Edits to a nanobody against a polymer-forming cytoskeletal protein

The target, a polymer-forming cytoskeletal protein: MIRERQNDQGPGDAVISIIAPGMTVVGNCESDGTIRVEGSVSGSIKAGKAVVVGKKGLVSGEIFTQDAVISGRVEGSLLAASRLELKSTARIEGEVRTRRMQLEEGAVLNGTVEMGAEATKGTQPKEGASTLGRQPSSTKPSPEGTAT

The starting nanobody, numbered sequentially rather than by an antibody scheme: EVQLVESGGGLVQPGGSLRLSCAASGRTSGIGAMAWFRQAPGQEREFVAGIIVKIGLILYADSVRGRFTNSRDNSKNTLYLQMNSLRAEDTAVYYCAAVVSDKLEFDSDPDFFSYWGQGTLVTVSS

The predicted pose of the binder on its target:
Amino acid sequence: MIRERQNDQGPGDAVISIIAPGMTVVGNCESDGTIRVEGSVSGSIKAGKAVVVGKKGLVSGEIFTQDAVISGRVEGSLLAASRLELKSTARIEGEVRTRRMQLEEGAVLNGTVEMGAEATKGTQPKEGASTLGRQPSSTKPSPEGTAT
Amino acid sequence: EVQLVESGGGLVQPGGSLRLSCAASGRTSGIGAMAWFRQAPGQEREFVAGIIVKIGLILYADSVRGRFTNSRDNSKNTLYLQMNSLRAEDTAVYYCAAVVSDKLEFDSDPDFFSYWGQGTLVTVSS
Repeated sequence: MIRERQNDQGPGDAVISIIAPGMTVVGNCESDGTIRVEGSVSGSIKAGKAVVVGKKGLVSGEIFTQDAVISGRVEGSLLAASRLELKSTARIEGEVRTRRMQLEEGAVLNGTVEMGAEATKGTQPKEGASTLGRQPSSTKPSPEGTAT
Repeated sequence: EVQLVESGGGLVQPGGSLRLSCAASGRTSGIGAMAWFRQAPGQEREFVAGIIVKIGLILYADSVRGRFTNSRDNSKNTLYLQMNSLRAEDTAVYYCAAVVSDKLEFDSDPDFFSYWGQGTLVTVSS
């Protein structure tokens, strides 16, 4: 049985945003489509479809996307909910979360890889909150570590 | 063609430790990835930890990161899972799995793996 195929229009219809060589972004980048990084980003990238980090690209911070293709450098965390591809020049330092990954020889990943549907659900609203509900806004400001 | 035998399961108290072993035999030179899965009663098999053999890349499920350590003895084709700080929810049958592949790839879906051991039971109970 043939699975449904995406017919054309993906690249033509998809919004592609490009951070060009020499450009530096400090802050957050968000798109429903694809973000291509050939320069530097310090902060977060959230792309609804894909993130492509080119050979000279550098991301220091967080990436959240469905598909990621990495040829450059990522320092921090990378969540590719569906698929991660590391090209031979890829260098990742930190945490990776995905359901499926593919690498070329030469790619370097120094850190941890978390796999599976539960790992990629870390993009859910609860990522910073416990399953116990909201954190109190008036949590104790002083540590009370005199009793151990 | 590839045979996997798990060992090391048992009964342990919460907070305890166990070390699982998975010995691979047969035509092991083509193994591209190995993994641990677990299955609790009434649940589907859940990915626990894995390795892309050729490059030694270690992979974990979020629920076990920091508590479990996955490692492989390349000379003996044996995959180890050191389980520390065990909790009641870690109770399951633990399975070793492998796939023959010449590609550097890993998928946490059980259907990615072609060879499976018989499983070893881990029970965490007071």

All structures here were predicted, and every verdict on binding was computed from their interfaces, not measured.

1. The first mutant, L59Y with S108Y, came out far behind the starting design in the prediction. In CDR2, Leu59 had rested against the target's Val113 and Met115. In CDR3, Ser108 had hydrogen-bonded to the backbone of target Arg99 and touched Met115. The mutant could not be placed reliably, so perhaps one or both tyrosines were too bulky.

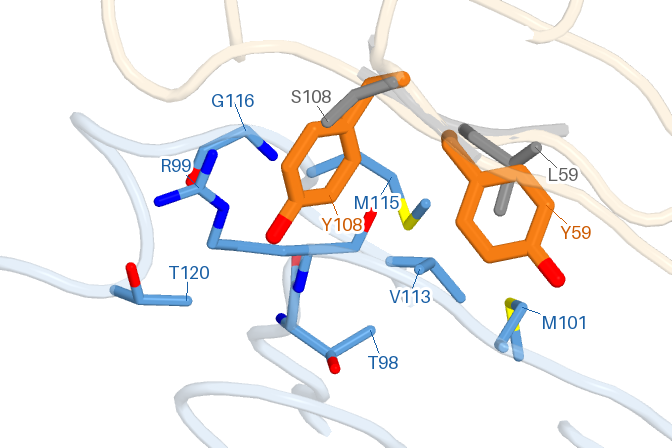
L59Y and S108Y are overlaid near target Arg99, Val113 and Met115, with old side chains gray, new ones orange and target residues blue. These views use one predicted model apiece and draw its polar contacts as dashes; the discussion ignores those that don't recur across predictions.

2. I55L with L59P was predicted to be beneficial and became the working design. In CDR2, Ile55 had only grazed target Leu103, whereas Leu55 settled against it. Pro59 kept the contacts with target Val113 and Met115. The binder moved, and its Asp62 lost a salt bridge to target Arg97. Better hydrophobic packing may have helped, but neither edit was tested alone.

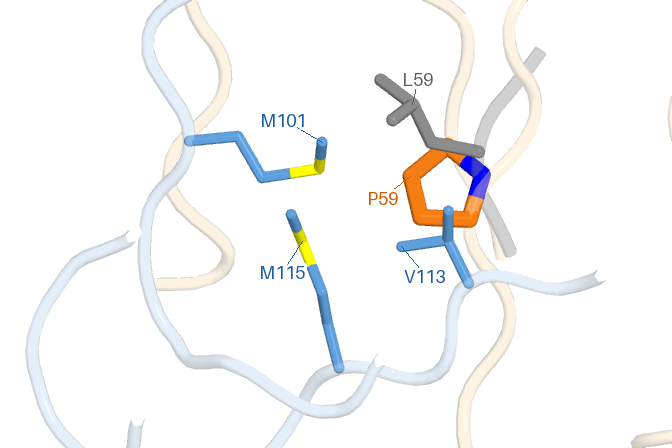
L59P is shown with target Met101, Val113 and Met115.

3. With I52A and D109E, predicted affinity was much lower. Ile52 in CDR2 had brushed target Leu103, while alanine made no lasting contact. In CDR3, Glu109 lay closer against target Arg99 than aspartate had. As the binder repositioned, Leu57 reached target Leu109 and Asp62 regained Arg97, but Lys54 lost its salt bridge to target Glu105.

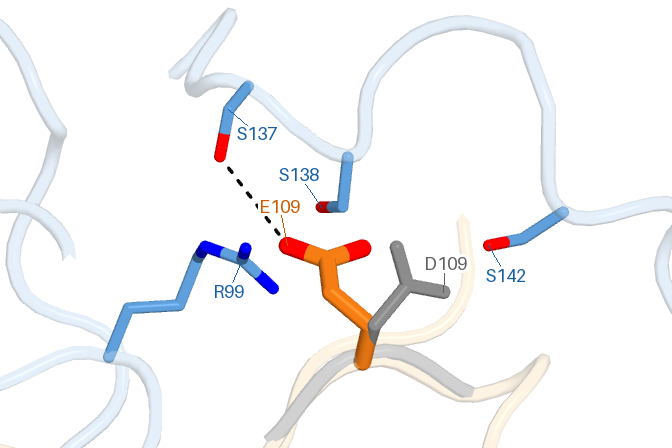
D109E is shown with target Arg99, Ser137, Ser138 and Ser142.

4. I58W was predicted to destabilize the complex severely. Both residues at this CDR2 position only skimmed target Val113, and in the altered pose the binder's Leu57 gained contact with target Leu109. These contacts did not explain the drop.

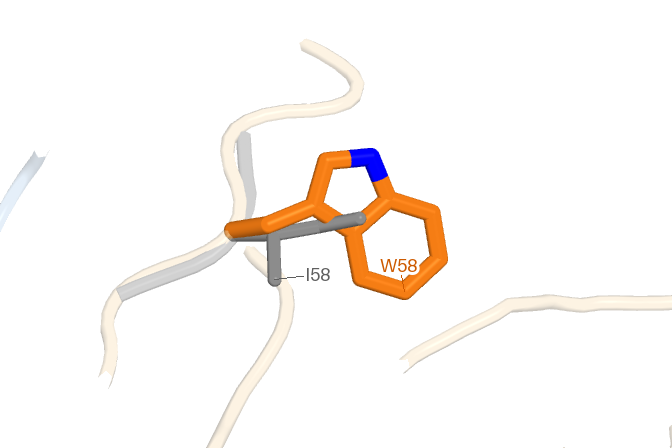
I58W is shown with no target residue near enough to draw.

5. I52G was strongly deleterious in the prediction. As with alanine, the light contact with target Leu103 vanished, the binder moved, and Asp62 paired with target Arg97 while Lys54 let go of target Glu105. This single edit suggested that Ile52 mattered more than its slight contact implied, perhaps by supporting CDR2.

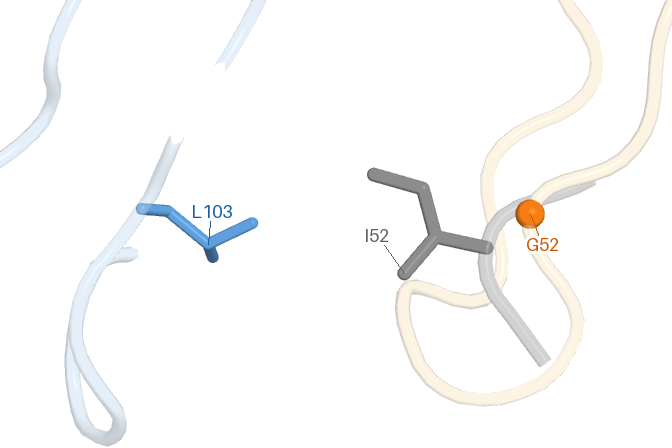
I52G is shown beside target Leu103.

6. P59I with S114A came out ahead in the prediction, and both edits were carried forward. The pose adjusted, with Ile59 lying against target Val113 and Met115 as proline had. The binder's residue 114, in CDR3, had no regular target contact before or after. Isoleucine may have filled the hydrophobic patch better, though the credit could not be divided.

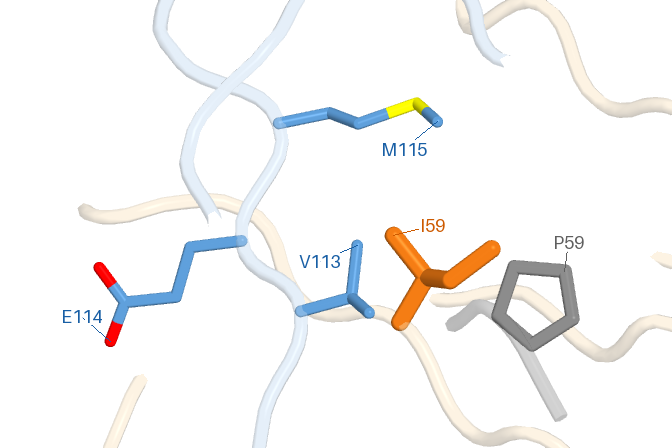
P59I is shown with target Val113, Glu114 and Met115.

7. Predicted affinity fell with L104F and D107N, both in CDR3. Like leucine, Phe104 hydrogen-bonded to target Leu103 through the backbone and touched target Leu103 and Glu105. Asn107 stayed against target Arg100 but, being uncharged, lacked the salt bridge Asp107 made to Arg99 in the working design. The binder also moved, separating Lys54 from target Glu105. The lost charge pairs were a plausible cause.

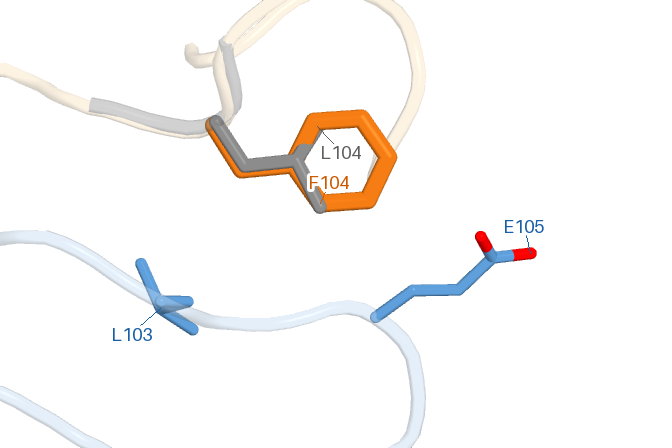
L104F is shown with target Leu103 and Glu105.

8. The pair I58T and I59L was predicted to be deleterious. Thr58 remained on the fringe of target Val113, and Leu59 still met Val113 and Met115. The binder's Leu57, however, slipped off Val113 as the pose changed, which may have loosened the hydrophobic cluster.

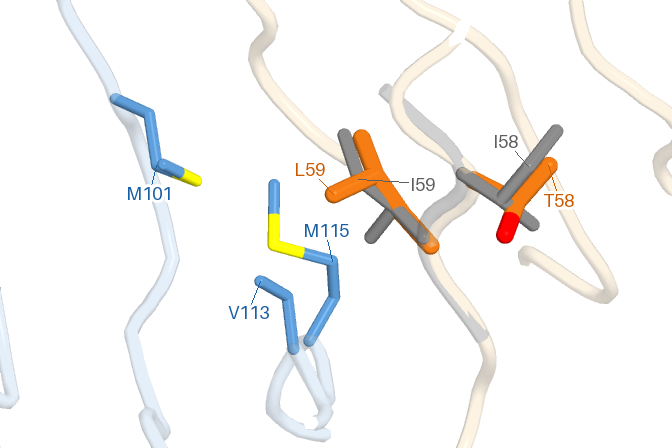
I58T and I59L are shown with target Met101, Val113 and Met115.

9. I59V came out behind in the prediction. Valine, one carbon shorter, still reached target Val113 and Met115, but the binder shifted and its Ser108 lost touch with Met115. The smaller side chain probably filled this site less well.

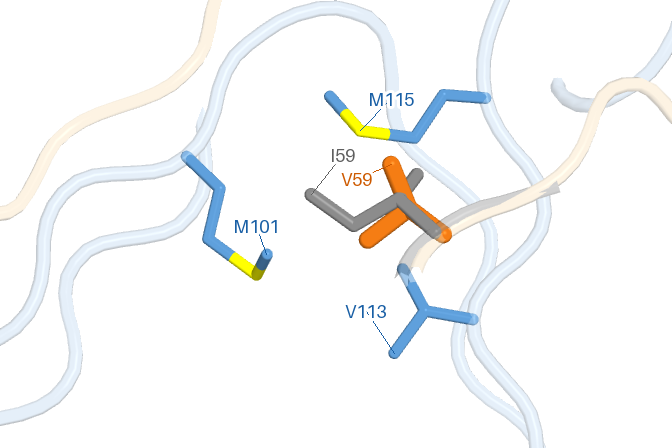
I59V is shown with target Met101, Val113 and Met115.

10. I59L alone also lowered the predicted affinity. Target Val113 and Met115 remained its partners, so the contacts offered no explanation. Leucine and isoleucine are the same size but branch differently, which suggested that shape mattered here.

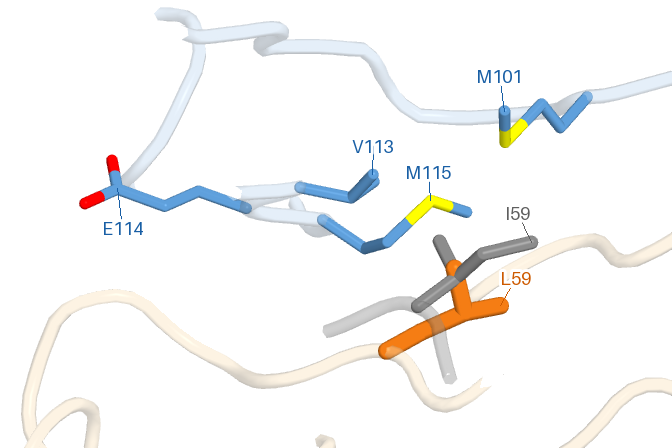
I59L is shown with target Met101, Val113, Glu114 and Met115.

11. Together, S108P and D109L were predicted to destabilize the complex. Pro108 kept the contact with target Met115 but lost the backbone hydrogen bond to Arg99, likely because proline has no amide hydrogen to donate. Leu109, like aspartate, hardly reached Arg99, and it removed a negative charge nearby. The binder's Leu57 met target Leu109 in the new pose, evidently without compensating.

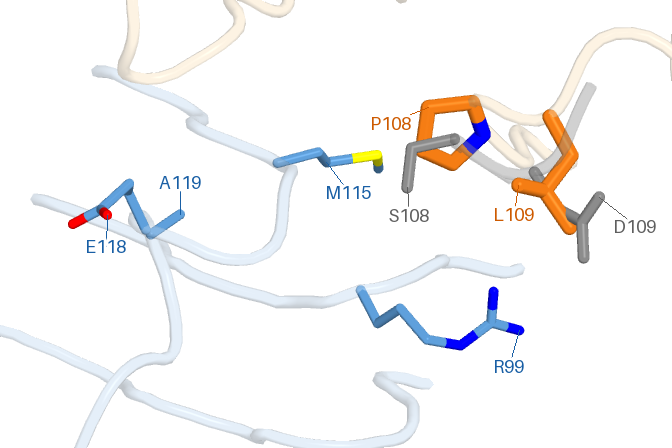
S108P and D109L are shown with target Arg99, Met115, Glu118 and Ala119.

12. S108D was predicted to stabilize the complex, and it joined the working design. Aspartate preserved serine's backbone hydrogen bond to target Arg99 and its contact with Met115. It also nestled against target Arg99 and Gly116, adding a salt bridge to the arginine and a hydrogen bond to the glycine backbone. These additions apparently outweighed the binder's Leu57 leaving target Met101.

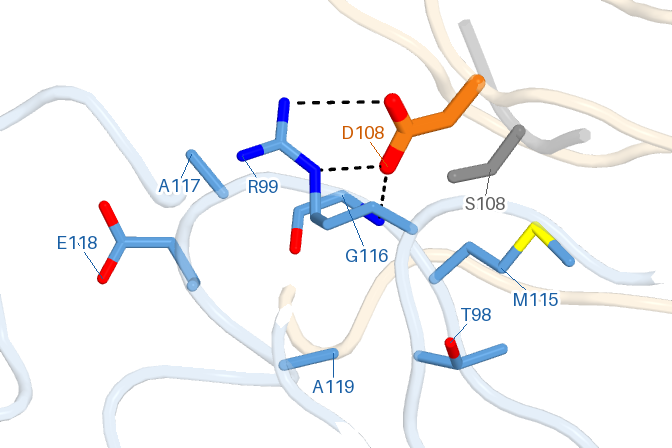
S108D is shown with target Arg99, Met115 and Gly116.

13. E105Y with F106Y fell far behind in the prediction. In CDR3, the binder's Glu105 had leaned on target Gln102, while Phe106 had paired with the backbone of Met101 and pressed against Met115. No dependable arrangement emerged for the mutant. A hydroxyl at 106 may have suited that hydrophobic spot poorly, but either edit could have been responsible.

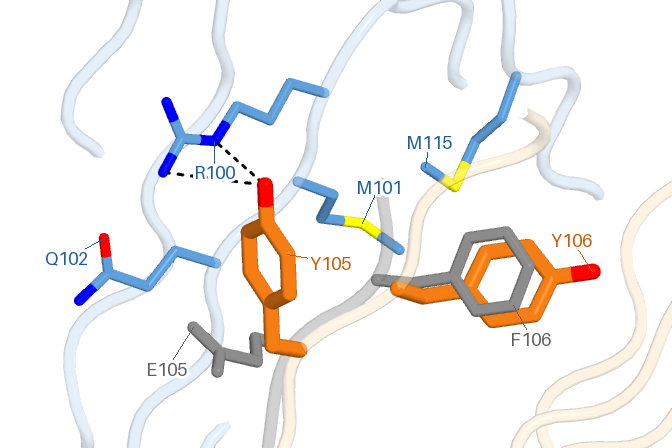
E105Y and F106Y are overlaid near target Arg100, Met101, Gln102 and Met115.

14. L57W made the predicted affinity far lower. Leu57 in CDR2 had touched target Val113, whereas tryptophan lay against target Leu86, Leu103, Ala107, Val108, Leu109 and Pro141. The binder moved as well, so the large ring may have gained its broader contact at the expense of the overall fit.

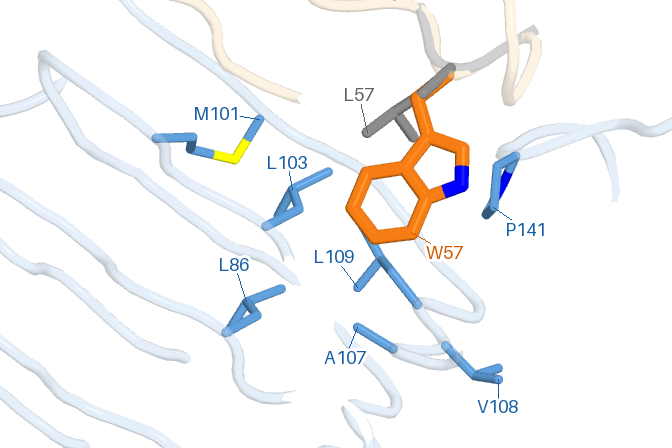
L57W is shown with target Leu86, Leu103, Ala107, Val108, Leu109 and Pro141.

15. I59L, now alongside Asp108, again came out behind in the prediction. Leucine met target Val113 and Met115 just as isoleucine did. The preference for isoleucine thus held with either serine or aspartate at 108, consistent with a subtle difference in fit.

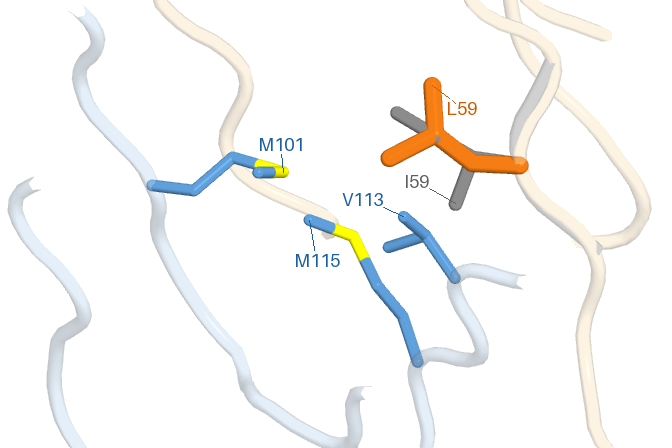
I59L is shown with target Met101, Val113 and Met115.

16. I52W with E105A was predicted to be highly deleterious. Ile52 had lightly touched target Met101 and Leu103, and the binder's Glu105 had rested on target Gln102. The model could not settle on a complex. Crowding by tryptophan and loss of the glutamate's contact were both possible causes.

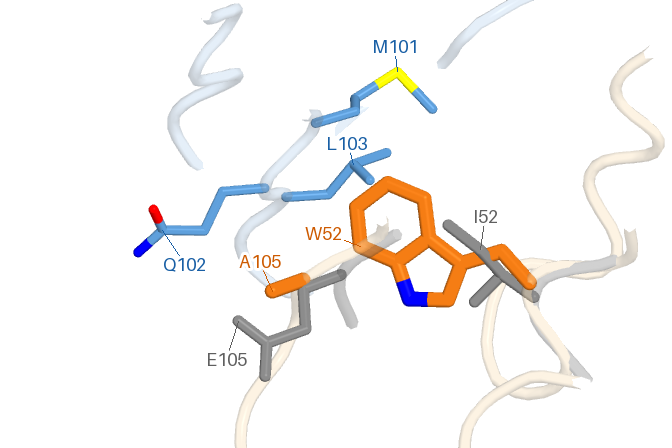
I52W and E105A are overlaid near target Met101, Gln102 and Leu103.

17. L55V with L104W lowered the predicted affinity. The shorter Val55 no longer held target Leu103. The binder's Trp104 kept leucine's backbone bond and contacts and also reached target Glu104. With the binder displaced, Leu57 regained target Met101, but Lys54 lost its salt bridge to target Glu105. The losses apparently outweighed the gains.

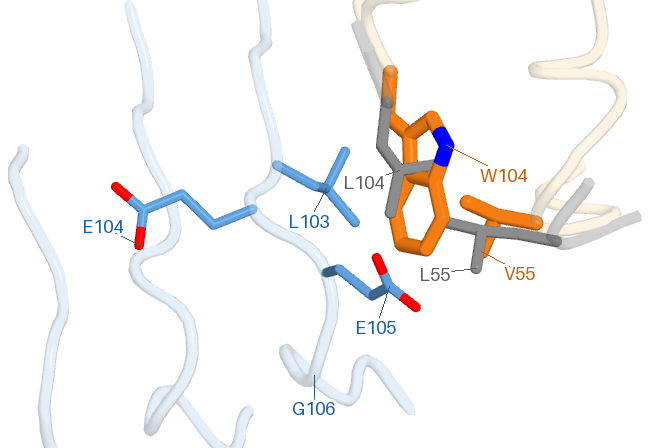
L55V and L104W are shown with target Leu103, Glu104, Glu105 and Gly106.

The best design was mutant 12, carrying I55L, L59I, S108D and S114A relative to the start. It came out far ahead of the starting nanobody in the prediction, with a confidently modelled interface.

Its sequence: EVQLVESGGGLVQPGGSLRLSCAASGRTSGIGAMAWFRQAPGQEREFVAGIIVKLGLIIYADSVRGRFTNSRDNSKNTLYLQMNSLRAEDTAVYYCAAVVSDKLEFDDDPDFFAYWGQGTLVTVSS

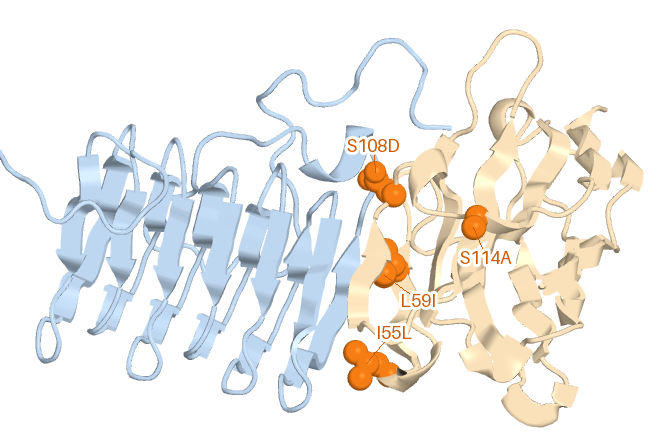
The whole final complex is shown with the target pale blue, the binder pale orange and the side chains that differ from the start as orange spheres.

For this target, the predictions favored a binder that pairs with exposed backbone. Binder residues 104, 106 and 108 bonded to target Leu103, Met101 and Arg99, while framework Tyr60 bonded to Val113 and Met115. Around these bonds they favored well-fitted hydrophobic side chains: the binder's Leu55 and Leu104 on target Leu103, Leu57 and Ile59 on Val113, and Phe47, Ile59 and Phe106 on Met115. At 59, isoleucine was preferred to leucine or valine. Complementary charges completed the modelled interface, with the binder's Asp108 at target Arg99, Lys54 at Glu105 and Arg65 at Glu114.

The predictions argued against glycine at binder position 52, tryptophan at 57 or 58, and changes that parted Lys54 from target Glu105. Proline at 108 and loss of the charge at 107 looked unfavorable too, though each was tested only with another edit. Every mutant that introduced an aromatic side chain came out behind, so computed binding seemed to depend on fit more than on bulk.